# Side-chain changes in a nanobody against an SD-repeat protein B domain

The binder covered a patch of strands and adjoining loops on an SD-repeat containing protein B domain-containing protein from unclassified Gemmatimonadota. This surface mixed hydrophobic side chains, acidic groups and exposed backbone. All structures and outcomes here were computed by a structure prediction model, and none was measured in an assay.

Target sequence: MWGRLPLPTHWEVALSVLDPVTAAYTDLATTMTDDLGNYTFTGLSEGSFKVCEVVQPGWHQTYGPACYTFPLFAGQTAGGLKFRNALN

Starting nanobody: QVQLVESGGGLVQVGGSLRLSCVVSGSIFGGPLTGWYRQAPGKRREMVADINSLGSINYAGSVKGRFTISRDNAKKTSYLQMNNVKPEDTGVYYCRLLRGKQYWGQGTQVTVSS

Numbering runs sequentially along each chain rather than following an antibody scheme. Every change was made in the binder, starting from the current lead, the best design up to that step.

## Step 1. Positions 53, 98 and 103

Serine 53 was changed to threonine, leucine 98 to isoleucine and tyrosine 103 to leucine. Ser53 in CDR2 had hydrogen-bonded to the backbone of target Leu28. In CDR3, Leu98 had packed against target Val17 and Asp19, while Tyr103 grazed Ser45.

The variant ranked worse than the starting design and could not be placed reliably on the target. Branching close to the backbone at 53 or 98 may have fitted poorly.

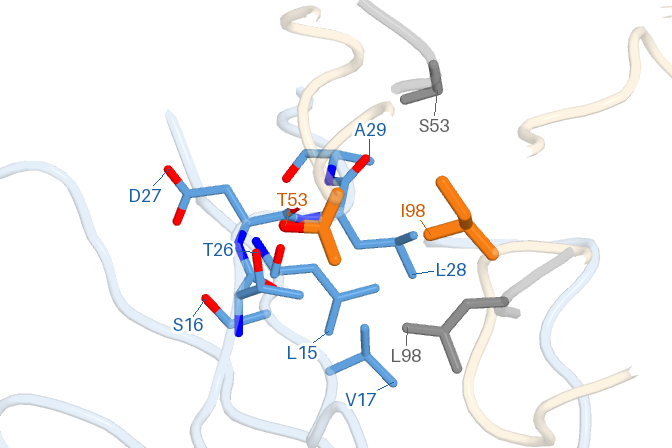
Leucine 98 to isoleucine and serine 53 to threonine, overlaid on the earlier pose near target Val17 and Leu28, with old side chains gray, new ones orange and target residues blue. In every panel, a dashed line is a polar contact in that particular model; only those that persist from model to model count as bonds in the text.

## Step 2. Positions 28, 56 and 99

Isoleucine 28 became valine, serine 56 became arginine and arginine 99 became asparagine. Only Arg99 had made steady contacts, hydrogen-bonding to the backbone of target Gly43 and Ser45.

Predicted affinity increased greatly, and this became the current lead. Arg56 formed a salt bridge with target Asp27, Asn99 made three hydrogen bonds with Ser45 in place of the earlier pattern, and Val28 had no steady contact. Both the charge pair and the closer polar fit could have contributed.

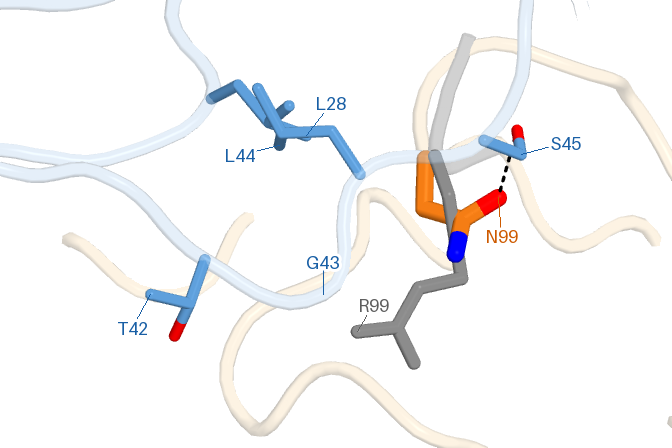
Arginine 99 to asparagine beside target Gly43, Leu44 and Ser45.

## Step 3. Positions 33, 100 and 102

The changes were leucine 33 to arginine, glycine 100 to phenylalanine and glutamine 102 to leucine. Leu33 in CDR1 had brushed target Asp19, Thr26 and Leu28. Gly100 had lain near target Val17, Ser45 to Gly47 and Phe49, and Gln102 had rested on Pro20.

The design scored far below the current lead, with no dependable pose. One possible cause was a lack of room for a ring at 100.

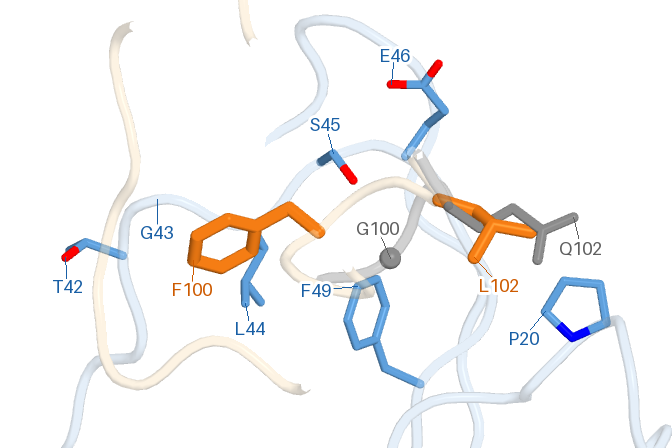
Glycine 100 to phenylalanine and glutamine 102 to leucine, overlaid on the earlier pose near target Pro20, Ser45 and Phe49.

## Step 4. Positions 33, 99 and 101

Leucine 33, only lightly engaged, was changed to tyrosine, asparagine 99 to threonine and lysine 101 to aspartate. Asn99 had bonded to target Ser45, and Lys101 to Ser45 and Glu46 through its backbone.

The variant ranked far worse, and its placement was uncertain. Asp101 would have put a negative charge beside target Glu46, although its effect was not isolated.

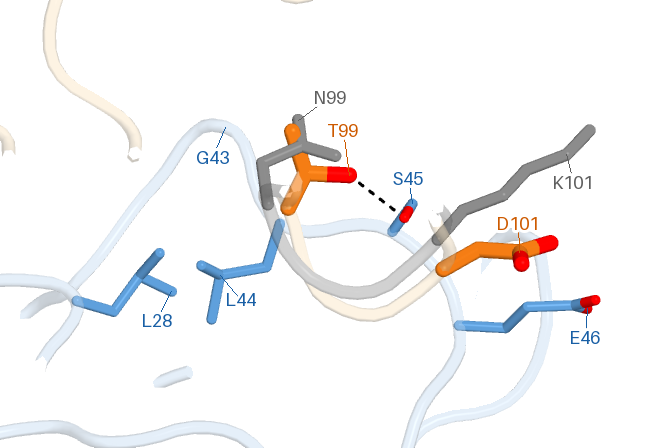
Asparagine 99 to threonine and lysine 101 to aspartate near target Ser45 and Glu46.

## Step 5. Positions 54, 98 and 100

This step changed leucine 54 to serine, leucine 98 to tyrosine and glycine 100 to serine. Leu54 had covered target Ala29 and Thr30, Leu98 had covered Val17 and Asp19, and Gly100 had made only light contacts.

Predicted affinity decreased sharply, and no convincing complex emerged. Lost hydrophobic cover at 54 and crowding in CDR3 were both plausible causes.

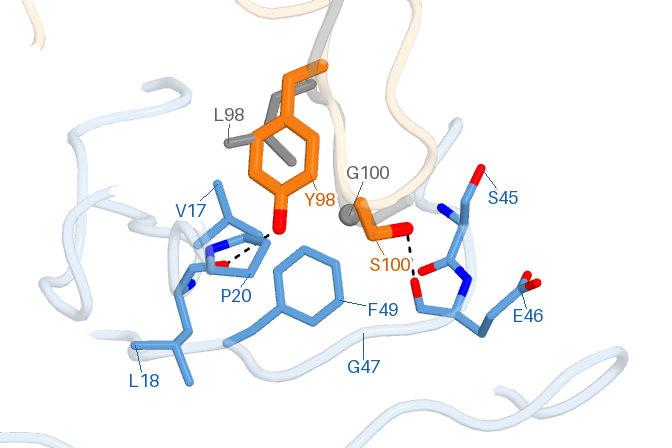
Leucine 98 to tyrosine and glycine 100 to serine near target Val17, Ser45 and Phe49.

## Step 6. Positions 31, 52 and 96

Glycine 31 became phenylalanine, asparagine 52 became alanine and arginine 96 became tyrosine. Gly31 had grazed target Leu28, Asn52 had bonded to the backbone of Asp27, and Arg96 had formed a salt bridge with Asp19.

The result scored far below the current lead and lacked a reliable pose. Removing polar partners of both target aspartates may have been costly.

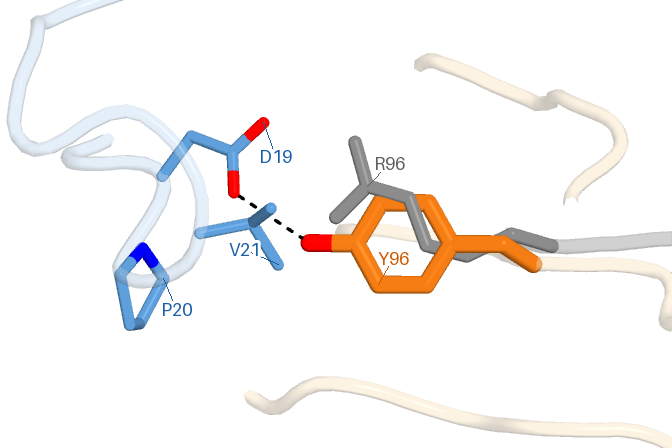
Arginine 96 to tyrosine beside target Asp19, Pro20 and Val21.

## Step 7. Position 32

Proline 32 in CDR1, which had only brushed target Leu28, was changed to glycine.

The variant ranked better and became the current lead. Gly32 touched the target just as lightly, while binder Arg56 gained a hydrogen bond to target Thr26 and Asn99 lost one to Ser45. The contacts did not clearly explain the gain; removing the proline ring may have let the loop settle.

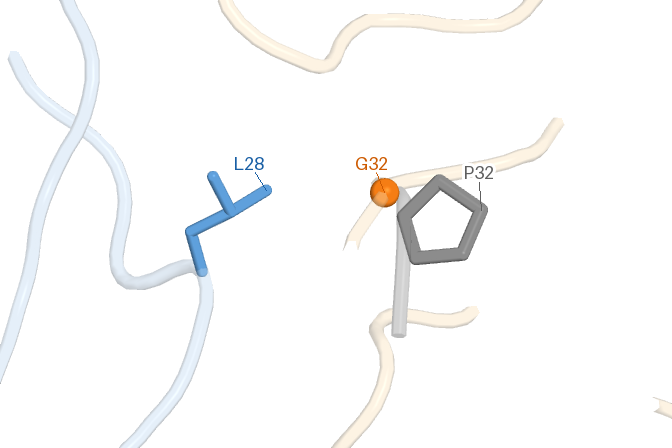
Proline 32 to glycine beside target Leu28.

## Step 8. Positions 52, 54 and 102

Asparagine 52 was changed to serine, leucine 54 to threonine and glutamine 102 to valine. They had contacted, respectively, the backbone of target Asp27, the Ala29 and Thr30 pair, and Pro20.

Predicted affinity decreased substantially. Val102 still packed against Pro20, but Ser52 lost the hydrogen bond, Thr54 covered only Ala29, and Arg56 lost its bond to target Thr26. The shorter CDR2 side chains probably lacked the necessary reach.

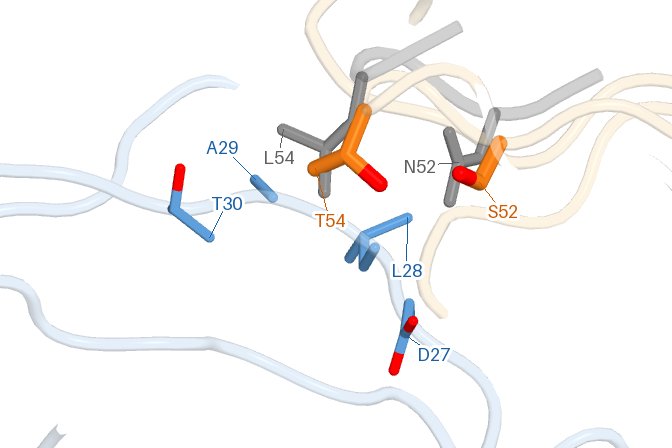
Leucine 54 to threonine and asparagine 52 to serine along target Asp27 to Thr30.

## Step 9. Position 99

Asparagine 99, hydrogen-bonded to target Ser45, was returned to arginine.

The design ranked worse. Arg99 bonded to the backbone of target Gly43 and kept the main-chain pairing with Ser45, but lost the other Ser45 bond. Binder Arg56 also released target Thr26, and Lys101 stopped packing against Ser45. This single change suggested that the compact amide suited the loop better.

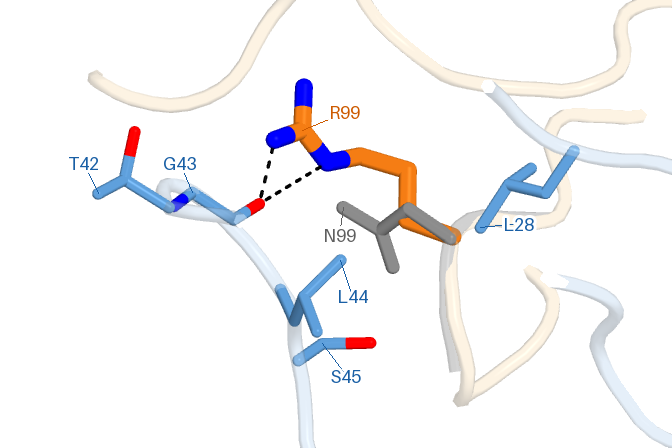
Asparagine 99 to arginine beside target Gly43 and Ser45.

## Step 10. Positions 31 and 32

Glycine 31 became isoleucine and glycine 32 became alanine. Both glycines had made only glancing contact with target Leu28.

The variant scored above the current lead and replaced it. Ile31 packed against target Leu28, Ala29, Phe41, Gly43 and Leu44, whereas Ala32 remained peripheral. Covering this largely hydrophobic patch was the likely benefit, though the two changes were not separated.

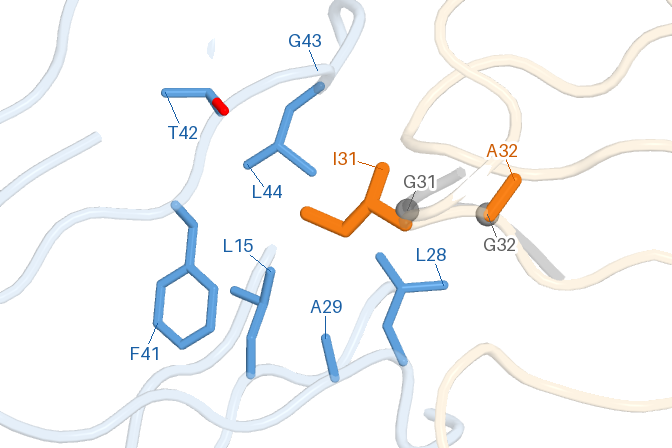
Glycine 31 to isoleucine and glycine 32 to alanine near target Leu28, Phe41 and Leu44.

## Step 11. Positions 28, 56 and 101

The changes were valine 28 to threonine, arginine 56 to histidine and lysine 101 to leucine. Val28 had grazed target Gly43. Arg56 had engaged target Thr26 and Asp27, and Lys101 had bonded to Ser45 and Glu46, by now including a salt bridge.

Predicted affinity decreased. Thr28 stayed marginal, His56 only brushed Asp27, and Leu101 kept the backbone bonds and packing without the charge. Asn99 also lost a bond it had acquired to target Gly43. Losing two salt bridges probably mattered most.

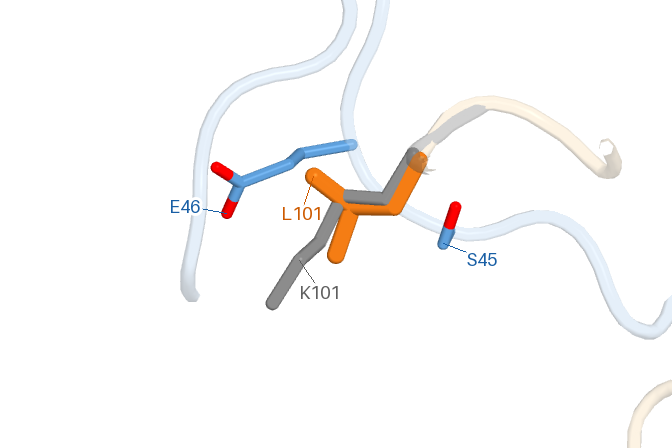
Lysine 101 to leucine beside target Ser45 and Glu46.

## Step 12. Position 102

Glutamine 102, which had rested on target Pro20, was changed to alanine.

The variant ranked about level with the current lead, which was retained. Ala102 scarcely reached Pro20, and binder Trp104 replaced Arg96 in packing against target Val21. The glutamine's contact therefore seemed dispensable or easily offset.

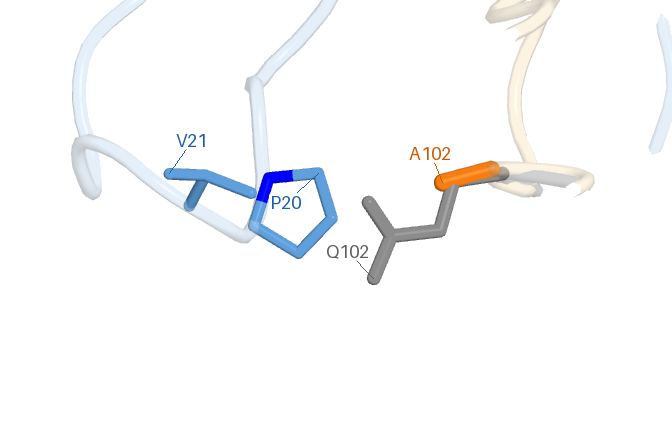
Glutamine 102 to alanine beside target Pro20 and Val21.

## Step 13. Positions 31, 56 and 102

Isoleucine 31 became glycine, arginine 56 became lysine and glutamine 102 became proline. Ile31 had covered the hydrophobic patch, Arg56 had held target Thr26 and Asp27, and Gln102 had touched Pro20.

The design ranked far worse. Gly31 now bonded to the backbone of target Asp27, Pro102 met target Val54, and Lys56 had no steady partner. These contacts suggested that the binder had shifted out of its earlier pose.

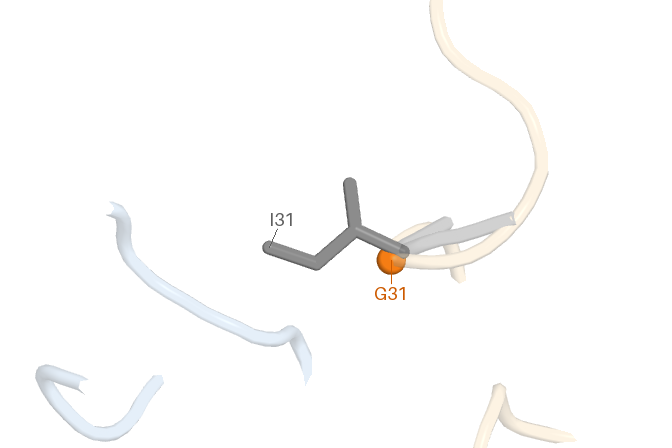
Isoleucine 31 to glycine, with the old binder overlaid on the new pose and no target residue close enough to be drawn.

## Step 14. Positions 52, 53 and 99

Asparagine 52 was changed to tyrosine, serine 53 to alanine and asparagine 99 to aspartate. The old residues had hydrogen-bonded to target Asp27, to Leu28, and to Gly43 and Ser45, respectively.

The variant scored below the current lead. Tyr52 bonded to target Thr26 but only packed against Asp27, Ala53 lost the Leu28 bond, and Asp99 kept Ser45 but not Gly43. Each change may have removed a donor needed by the target backbone.

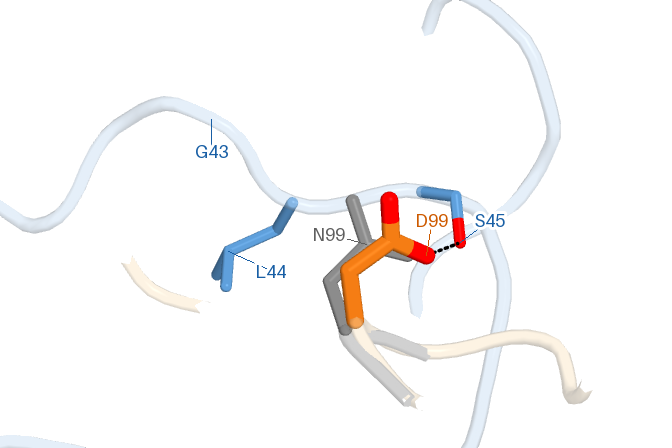
Asparagine 99 to aspartate beside target Gly43 and Ser45.

## Step 15. Position 100

Glycine 100 was changed to serine. It had lightly touched target Val17, Leu18, Ser45 to Gly47 and Phe49.

Predicted affinity decreased sharply. Ser100 hydrogen-bonded to target Ser45 and packed against it and Phe49, but neighboring Asn99 lost all its hydrogen bonds to the target. Even a small side chain apparently displaced the loop, which could also have contributed in steps 3 and 5.

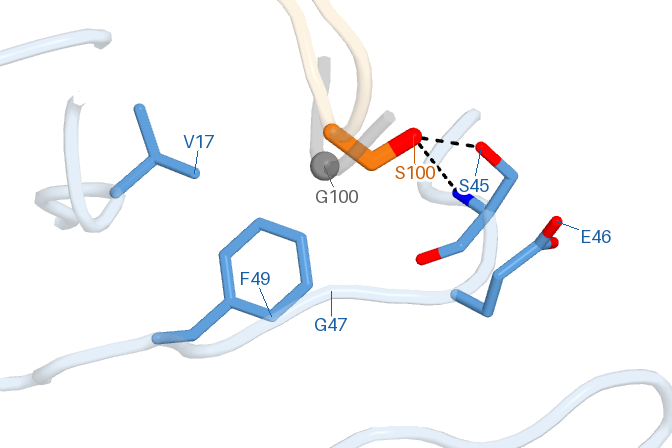
Glycine 100 to serine near target Ser45, Glu46 and Phe49.

## Step 16. Positions 54, 99 and 100

Leucine 54 became tryptophan, asparagine 99 became aspartate and glycine 100 became serine. Leu54 had covered target Ala29 and Thr30, while Asn99 had bonded to Gly43 and Ser45, with Gly100 lying close by.

The combination ranked far worse. Trp54 kept the packing, and binder Asn52 and Ser53 gained contacts with target Leu28. Ser100 bonded to the backbone of target Glu46, but Asp99 made no hydrogen bonds and Lys101 lost its hold on Ser45. Disruption of CDR3 by serine again seemed likely.

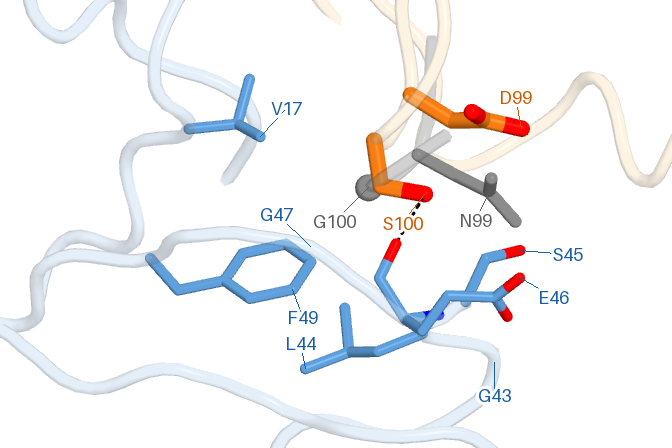
Glycine 100 to serine and asparagine 99 to aspartate near target Gly43 to Gly47 and Phe49.

## Step 17. Positions 31 and 98

Isoleucine 31 was changed to alanine and leucine 98 to glycine. Ile31 had covered the patch around target Phe41, and Leu98 had packed against Val17 and Asp19.

The design scored far below the current lead and could not be positioned with confidence. Trimming both side chains probably removed too much hydrophobic contact.

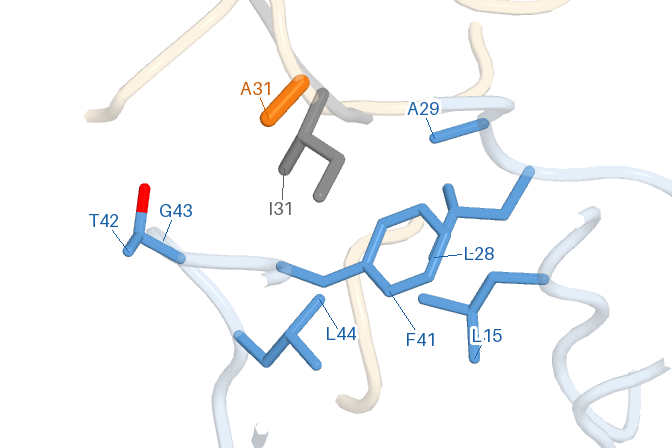
Isoleucine 31 to alanine near target Leu28, Phe41 and Leu44.

## Step 18. Positions 31, 56 and 99

Isoleucine 31 and arginine 56 each became glycine, and asparagine 99 became tyrosine. They had engaged, respectively, the target's hydrophobic patch, Thr26 and Asp27, and Gly43 and Ser45.

Predicted affinity decreased greatly, with no trustworthy pose. Anchors in all three binding loops had been altered, so no single cause could be assigned.

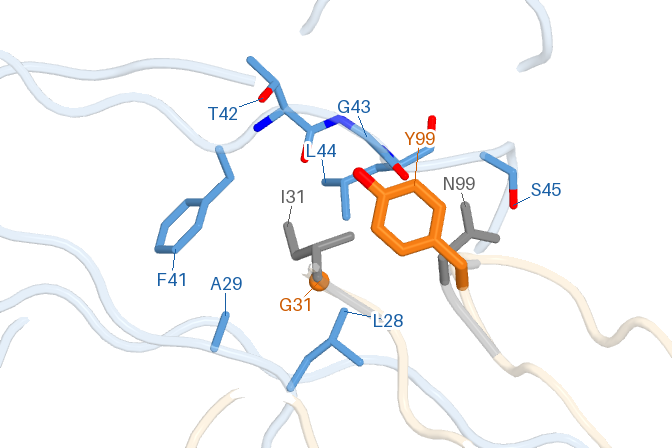
Isoleucine 31 to glycine and asparagine 99 to tyrosine, overlaid on the earlier pose near target Phe41, Gly43 and Ser45.

## The final design and the target's preferences

The best design came from step 10. It carried Val28, Ile31, Ala32, Arg56 and Asn99, ranked far better than the start and had a confidently predicted interface.

Final nanobody: QVQLVESGGGLVQVGGSLRLSCVVSGSVFGIALTGWYRQAPGKRREMVADINSLGRINYAGSVKGRFTISRDNAKKTSYLQMNNVKPEDTGVYYCRLLNGKQYWGQGTQVTVSS

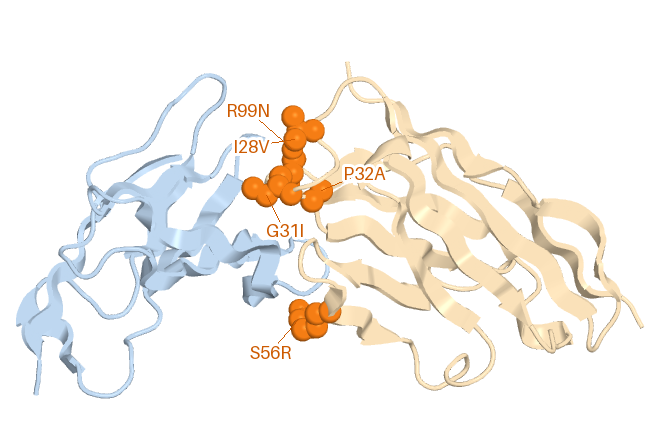
The final complex, with the target pale blue, the binder pale orange and side chains that differ from the start as orange spheres.

The predictions favored aliphatic side chains at three binder positions: Ile31 on the patch around target Leu28, Phe41 and Leu44, Leu54 on Ala29 and Thr30, and Leu98 on Val17. Framework Tyr37, never varied, covered target Val21. The target's Asp27, Asp19 and Glu46 were matched by binder Arg56, Arg96 and Lys101, while binder Asn52, Ser53 and Asn99 hydrogen-bonded to its exposed backbone. Most of these preferences rested on combined changes.

Single changes gave the clearest guidance: the predictions favored glycine over serine at 100, asparagine over arginine at 99, and removal of the proline at 32, while alanine was tolerated at 102. They argued against trimming the hydrophobic anchors, removing the positive charges or adding a side chain at 100, even one that made new contacts of its own.